Reshaping a nanobody against RNA-free ribonuclease P

The surface this nanobody covers lies mostly near the C-terminus of RNA-free ribonuclease P from Thermococcus kodakarensis. There a strand bearing a tryptophan sits between helices that mix hydrophobic and charged side chains. All structures and outcomes described here are computed, not measured.

Target sequence: MKFVLDTSIFVNPEVRKNFGDNPTEAMKTFLSYAEKLFGKVEFYMPPGIYREVMHFVDSEELRPAIELYIIKKPPNVHELKIPAFVVYELIEDIRRRIDKGLRVAEKAVRESVLDTDNVDNIIQKLRRNYRRALREGIVDSKEDFELILLAMELDATIVSADVGILTWAQKMGIKWVDSSVFREVLEGLVEKLEGKNL

Starting nanobody: QVQLVESGGGMVQPGGSLRLSCAASGFTFSNVPMSWVRRAPGKGPEWVSYIFDFLDLTLYADSVKGRFTISRDNAKNTLYLQMNSLKPEDTALYYCARGFGGGDALAYWGQGTQVTVSS

Co-folded model of the target and the binder:
């Protein structure tokens, strides 16, 4: 049984509170479950996600356990195959961003006709909104997409609270668990394992 | 289009049994966690049960453990809740939900089916 972990379990205040009051305590709590599940459940992170988490969990005391129970692995991006619909979805997302940018520009032109004394402020507003429209999307970073690719490669379950990541997992038929309930899932797995010690 | 349609509710005496069904469509059913959530009159939502069959994992609220059994048939895209030894406090509108229910990022609820337990 394999999980690919997002940062949210350790750093997102809404999710992290289920594990601890700060990232270090949340990691410590997670490691207590990972220890009990050792040999039956594996936990993975792409290197980029791992580095982000370790920025917040700066504890030399926990490092040996983190390295033992969390497997740092990049997806094999040169060999992995993706369904063609992923390319279609990325193309449509890019087209939506371009269309939003055009609408932002059209709005600025209309405003400049109505308020000719304020053109410089309108241009500044245009630049901010245009950049926002072109940068908004389903895939905000390569690190987020690396979670998806690694889960595909490993036939693993993604653990995340991000709507974009979970939407992609759902579309691609990748198994997922929302981070907000992951502690209950871990507790259930430990109980099941202990009940099967017969 | 995601759809969850609950059925099998009704009126039953204390100690009786009901089986709820939920027909799912518009998403890949077999790869997602499913749950039952209930809302008693004048109360907020209460999580009842969770199933994630490829983890071989079922979870129950303490109030229903030993009485309720969650199951699913992935070939029919159907979720079930077998309710035995029903009590008046089980009276509620029962919802089929994708995910854990409540604040989940991809949570989706059906319209619900009414279960009434009274003498």
């Amino acid at each position: 049984m394999k999980f690919v972990l997002d940062t949210s379990i350790f750093v997102n205040p809404e999710v992290r509170k289920n594990f601890g009051d700060n990232p270090t305590e949340a990691m410590k709590t997670f490691l207590s479950y990972a220890e009990k599940l050792f040999g039956k459940v594996e936990f993975y992170m792409p290197p980029g996600i791992y580095r982000e988490v370790m920025h917040f969990v700066d504890s030399e005391e926990l490092r040996p356990a983190i390295e033992l129970y969390i497997i740092k692995k990049p997806p094999n991006v040169h060999e992995l195959k993706i369904p063609a619909f992923v390319v279609y979805e990325l193309i449509e997302d890019i087209r939506r961003r371009i269309d939003k940018g055009l609408r932002v520009a059209e709005k600025a032109v209309r405003e400049s006709v109505l308020d000719t004394d304020n053109v410089d402020n309108i241009i500044q507003k245009l630049r901010r909104n245009y950049r926002r429209a072109l940068r908004e999307g389903i895939v905000d970073s390569k690190e987020d997409f690396e979670l998806i690719l690694l889960a595909m490669e490993l036939d693993a379950t993604i653990v995340s609270a991000d709507v974009g990541i979970l939407t992609w997992a759902q579309k691609m038929g990748i198994k997922w668990v929302d981070s907000s309930v992951f502690r209950e899932v871990l507790e259930g797995l430990v109980e099941k394992l202990e009940g099967k010690n017969l | 289009q995601v759809q969850l349609v609950e059925s099998g509710g009704g009126m039953v005496q204390p100690g009786g049994s009901l089986r709820l069904s939920c027909a799912a469509s518009g998403f890949t059913f077999s790869n997602v966690p499913m749950s039952w959530v209930r809302r008693a009159p004048g109360k907020g939502p209460e999580w009842v049960s969770y199933i994630f069959d490829f983890l071989d994992l079922t979870l129950y609220a303490d109030s229903v453990k030993g009485r309720f059994t969650i199951s699913r048939d992935n070939a029919k895209n159907t979720l079930y809740l077998q309710m035995n030894s029903l009590k008046p406090e089980d009276t509620a509108l029962y919802y089929c939900a994708r995910g854990f229910g409540g604040g989940d990022a991809l949570a989706y609820w059906g319209q619900g089916t009414q279960v009434t337990v009274s003498s």

Numbering is sequential along each chain, not by an antibody scheme. Initially, the binder's CDR1 loop meets target G173 and W176, CDR2 reaches the N-terminal strand and the helix around V185, and CDR3 lies near target W176 and D178. Each variant is compared with the working design, the best so far.

Variant 1 is F100I/G102R/A105N/L106F, all in CDR3. Beforehand, F100 touches target V181, G102 has no stable partner, A105 meets target V163 and D178, and L106 rests on target L166 and W176. With these substitutions, predicted binding goes down. No reliable pose emerges to explain why, and the starting design stays.

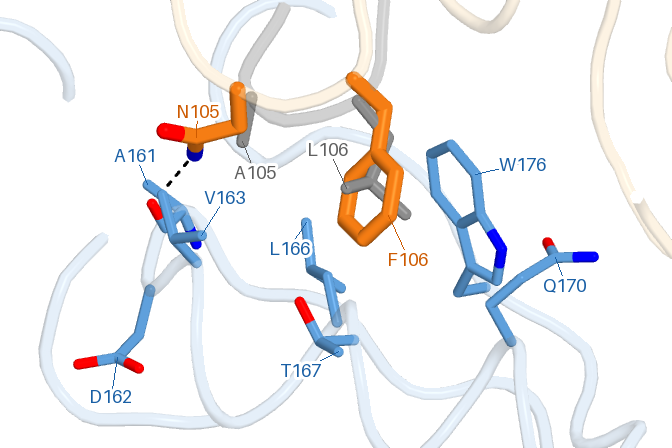
L106F and A105N, old side chains in gray and new in orange, with target residues including V163, L166 and W176 in blue. Dashes in these pictures mark polar contacts in a single prediction; a bond that most other predictions lack is treated as absent in the text.

Variant 2 is F52Y/F54Q/D56M/R98Q. F52 lies against target V177 and F54 against target K175, D56 forms a salt bridge with target K192, and R98 grazes target Q170 and W176. On this prediction, binding would be about the same. Binder Y52 hydrogen-bonds to the target's W176 backbone and Q98 to target Q170, while M56 touches target L198 but loses the salt bridge. Gains and losses may cancel, and nothing is carried forward.

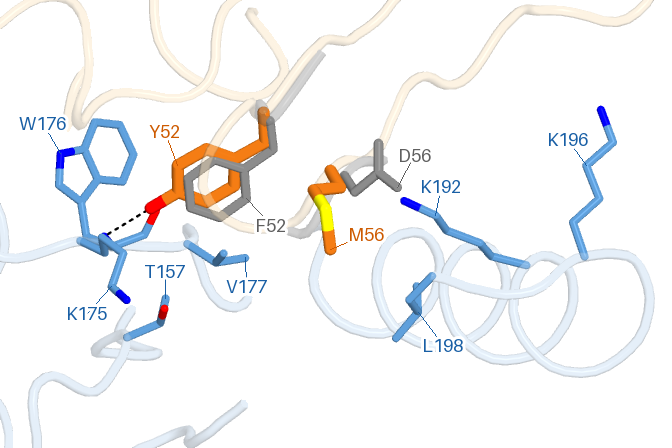
F52Y and D56M with target W176, V177, K192 and L198.

Variant 3 is P33H/L55G/F100I/G102R. P33 sits on target W176, L55 on target M1 and F3, and F100 on target V181, while G102 makes no lasting contact. The complex is predicted to form more readily, and this becomes the working design. The pose shifts: H33 hydrogen-bonds to target T157, and I100 touches target V177 while pairing backbones with target D178. Binder F52 takes over target M1 and F3 from position 55. Backbone pairing may help fix CDR3 along the strand, but F100I/G102R also appears in variant 1, so context evidently matters.

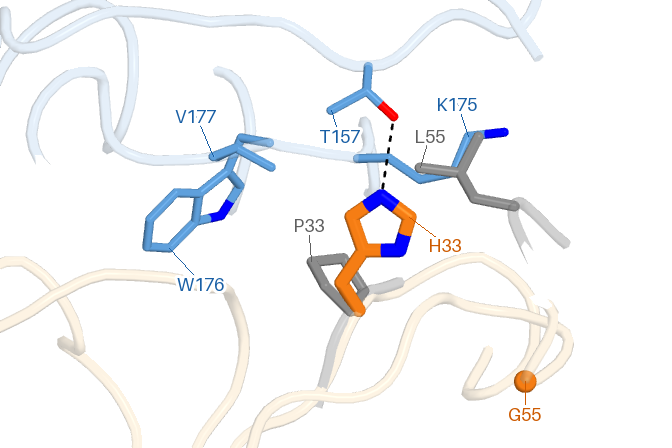
L55G and P33H with target T157, K175 and W176, the old binder laid onto the new pose.

Variant 4 is F52L/D56I/L57Q/G99M. F52 covers target M1, F3, V177 and V185, the D56 backbone bonds to target K192, L57 meets target G188 and L189, and G99 brushes target W176. If these substitutions are made, expected binding drops sharply. The pose is uncertain, and the set is discarded. Poorer hydrophobic cover or crowding at position 99 could be responsible.

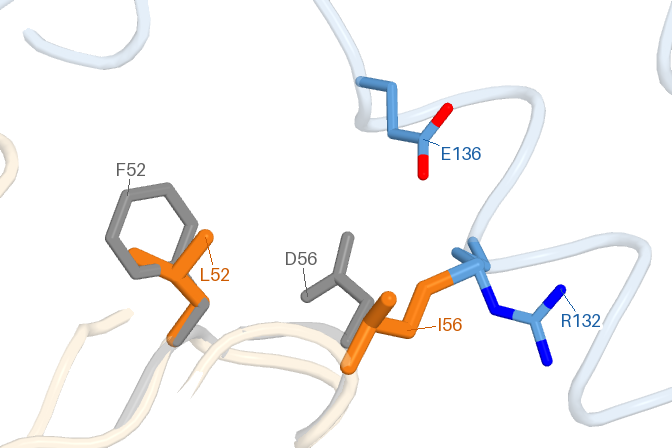
F52L and D56I with target R132 and E136, the old binder overlaid on the new pose.

Variant 5 is L106F alone, at a leucine that now only skims target W176. On this prediction, binding would be stronger, and the substitution is kept. F106 packs against the tryptophan, and new backbone hydrogen bonds join binder R98 and I100 to target W176, and binder A107 to target Q170. The larger aromatic side chain probably fills a gap and settles the loop. Its presence in variant 1 shows how a losing set can contain a substitution that is useful in another setting.

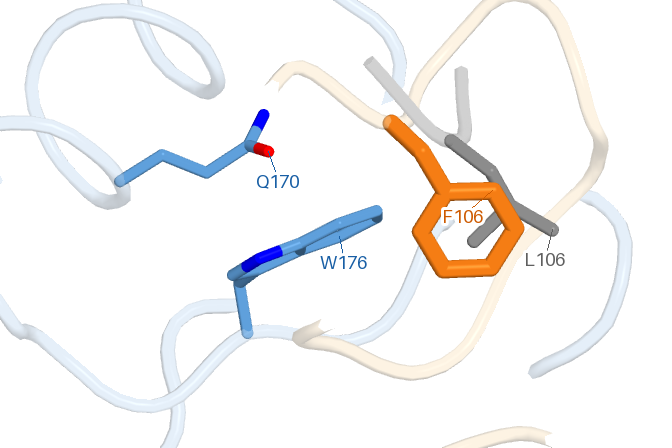
L106F with target Q170 and W176.

Variant 6 is G99I, at a glycine in light contact with target W176. The complex is predicted to form far less readily, with no dependable pose, so glycine stays. Glycine fits tight spaces and permits unusual backbone angles, and branched isoleucine could upset the loop on either count.

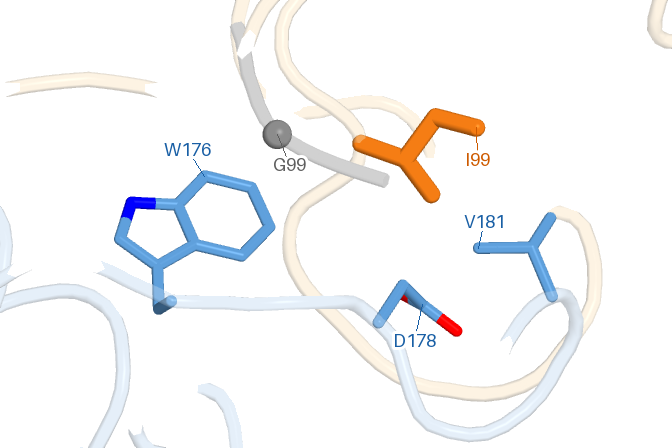
G99I with target W176, D178 and V181, the old binder laid onto the new pose.

Variant 7 is N31E/L59M/I100L/F106L. N31 grazes target G173 and K175, L59 touches target V185, I100 runs along target W176 to D178, and F106 rests on target W176. With these changes, predicted binding falls steeply, and none is kept. No clear pose remains. Undoing L106F plausibly contributes, though the other substitutions may too.

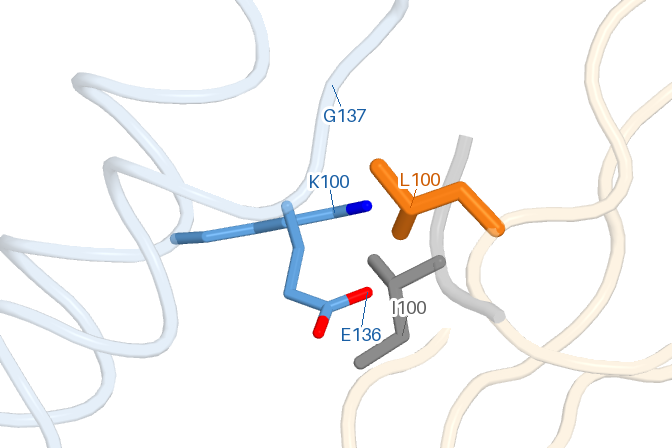
I100L with target K100, E136 and G137, the old binder overlaid on the new pose.

Variant 8 is F54E/A105N/A107V. F54 has no stable partner, while both alanines make backbone hydrogen bonds to target Q170, and A105 also touches target W176. As modelled, binding would be stronger, and this becomes the working design. N105 adds a hydrogen bond to target D178, V107 reaches target T167, and binder R102 gains contact with target V181 and a salt bridge to E184. Modestly larger side chains seem to reach partners that alanine cannot, although no single substitution can be credited.

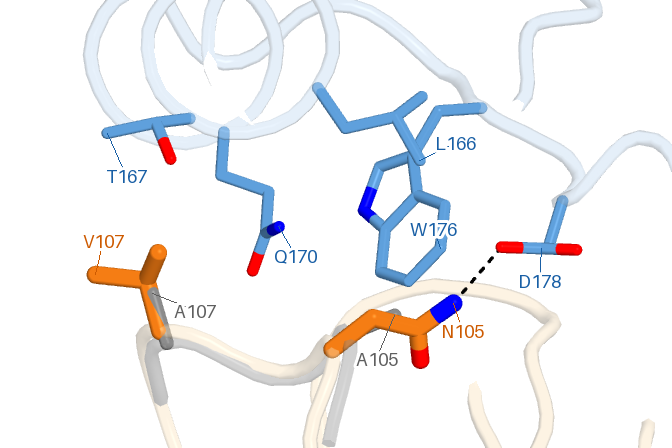
A105N and A107V with target T167, Q170, W176 and D178.

Variant 9 is L57E/R102K/N105Y. L57 lies on target G188 and L189, R102 pairs with target E184, and N105 engages target Q170, W176 and D178. The complex is expected to form much less readily, and the set is dropped. Without a trustworthy pose the cause is unclear, but a charge on a hydrophobic patch and a bulky ring replacing asparagine are both candidates.

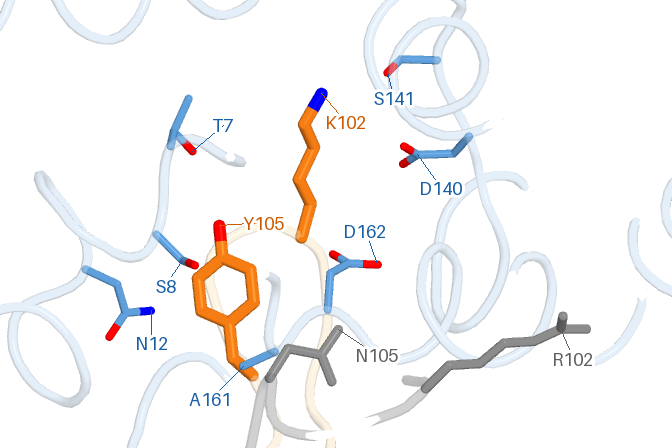
N105Y and R102K with target N12, D140 and D162, the old binder laid onto the new pose.

Variant 10 is N31K/D56Y/L59R/I100Y. N31 skims target K175, the D56 backbone bonds to target K192, L59 touches target V185, and I100 sits on target V177. If these substitutions are made, predicted binding goes down, so the working design stands. New contacts do appear: Y56 reaches target M1 and L189, R59 pairs with target E191, and Y100 meets target V181, E184 and V185. However, binder R102 trades target V181 and E184 for D178, and binder N105 loses its bond to that aspartate. The tyrosine at 100 may displace a more favorable polar network.

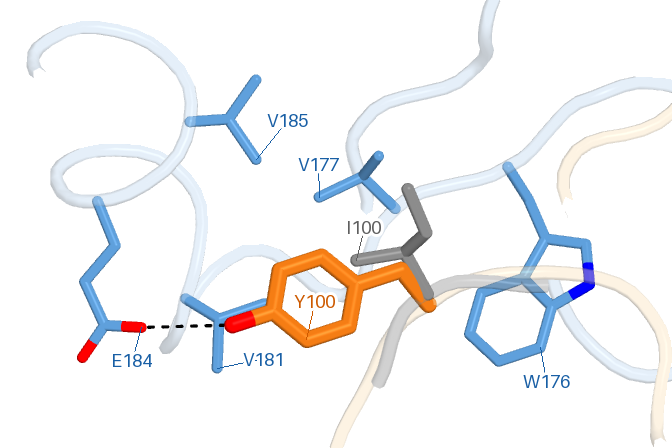
I100Y with target V177, V181, E184 and V185.

Variant 11 is H33S/F52V/G101R/F106V. H33 bonds to target T157, F52 covers target M1, F3 and V185, G101 grazes target W176 and D178, and F106 lies against that tryptophan. On this prediction, binding would be far weaker, and the set is discarded. The binder finds no convincing pose, perhaps because small side chains leave gaps where rings sat, or because arginine crowds the loop.

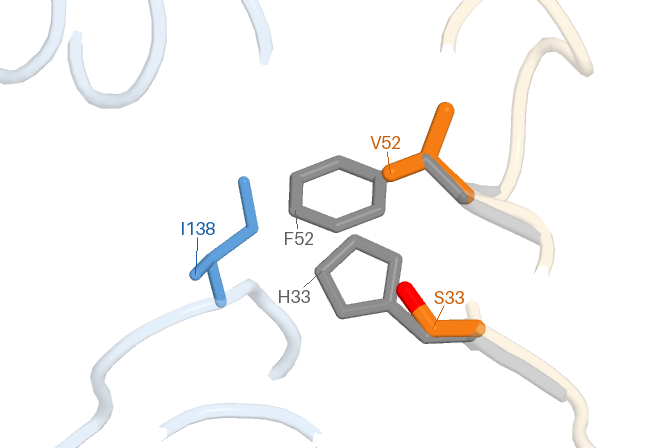
F52V and H33S with target I138, the old binder overlaid on the new pose.

Variant 12 is V32A, at a CDR1 valine that lightly touches target G173 and K175. The complex is predicted to form slightly more readily, and the substitution is kept. A32 merely brushes target K175, so the contacts do not explain the small gain.

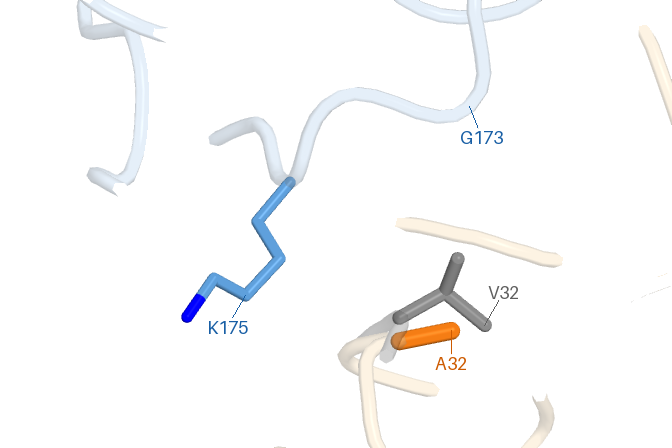
V32A with target G173 and K175.

Variant 13 is L57K/G99L/I100Q/N105L. L57 meets target G188 and L189, G99 skims target W176, and I100 and N105 both engage target W176 and D178. With these changes, computed binding falls greatly, and none is retained. The binder moves to another site, where K57 pairs with target E60 and CDR3 touches target E67, I71 and P74. The altered loops probably no longer suit the original surface.

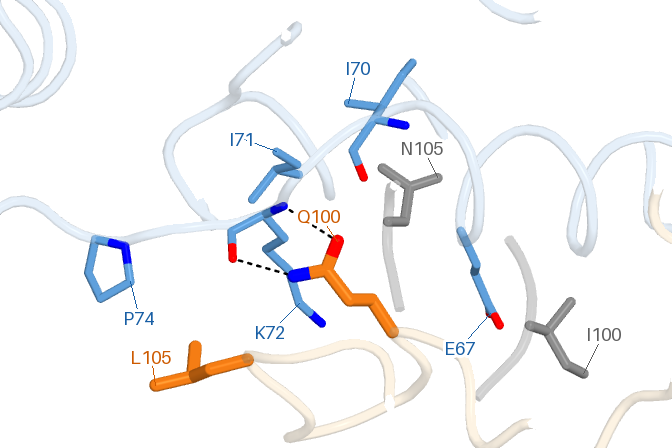
I100Q and N105L with target E67, I71, K72 and P74, the old binder laid onto the new pose.

Variant 14 is H33P/E54F/I100M/F106L. H33 contacts target T157 and K175, E54 has no lasting partner, I100 follows the strand at target V177, and F106 rests on target W176. As modelled, binding would be much weaker, so the working design stays. There is no reliable pose, but proline cannot make histidine's hydrogen bond, and losing the ring at 106 probably adds to the cost.

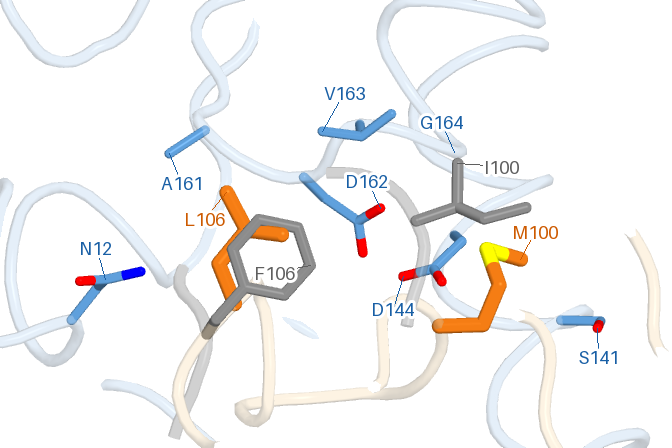
I100M and F106L with target N12, S141, D162 and V163, the old binder overlaid on the new pose.

The best design overall is variant 12, which carries V32A/P33H/F54E/L55G/F100I/G102R/A105N/L106F/A107V. It is predicted to bind far better than the start, with a confidently modelled interface.

Final sequence: QVQLVESGGGMVQPGGSLRLSCAASGFTFSNAHMSWVRRAPGKGPEWVSYIFDEGDLTLYADSVKGRFTISRDNAKNTLYLQMNSLKPEDTALYYCARGIGRGDNFVYWGQGTQVTVSS

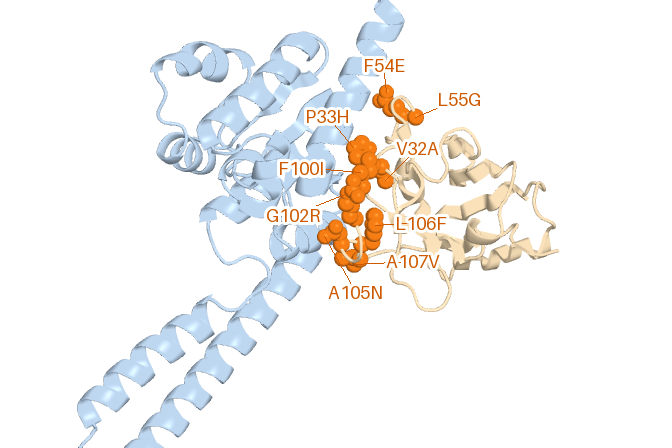
The final complex, with the target pale blue, the binder pale orange and side chains that differ from the start as orange spheres.

For this target, the predictions favor a CDR3 that pairs its backbone with the strand from W176 to D178. Binder I100 covers target V177, and an aromatic side chain at 106 meets target W176. Phenylalanine at 106, glycine at 99 and, slightly, alanine at 32 are supported by single substitutions.

The remaining preferences are inferred from grouped changes and modelled contacts. Hydrophobic binder residues at 52, 57 and 59 suit the patch around target M1, F3, V185 and L189, and binder V107 fits against target T167 and Q170. Around them, binder H33, D53, R102 and N105 supply polar partners for target T157, K175, E184 and D178, respectively. The predictions argue against bulk at binder position 99, smaller side chains at 52 or 106, polar or charged residues at 57, and new contacts that come at the expense of this polar network.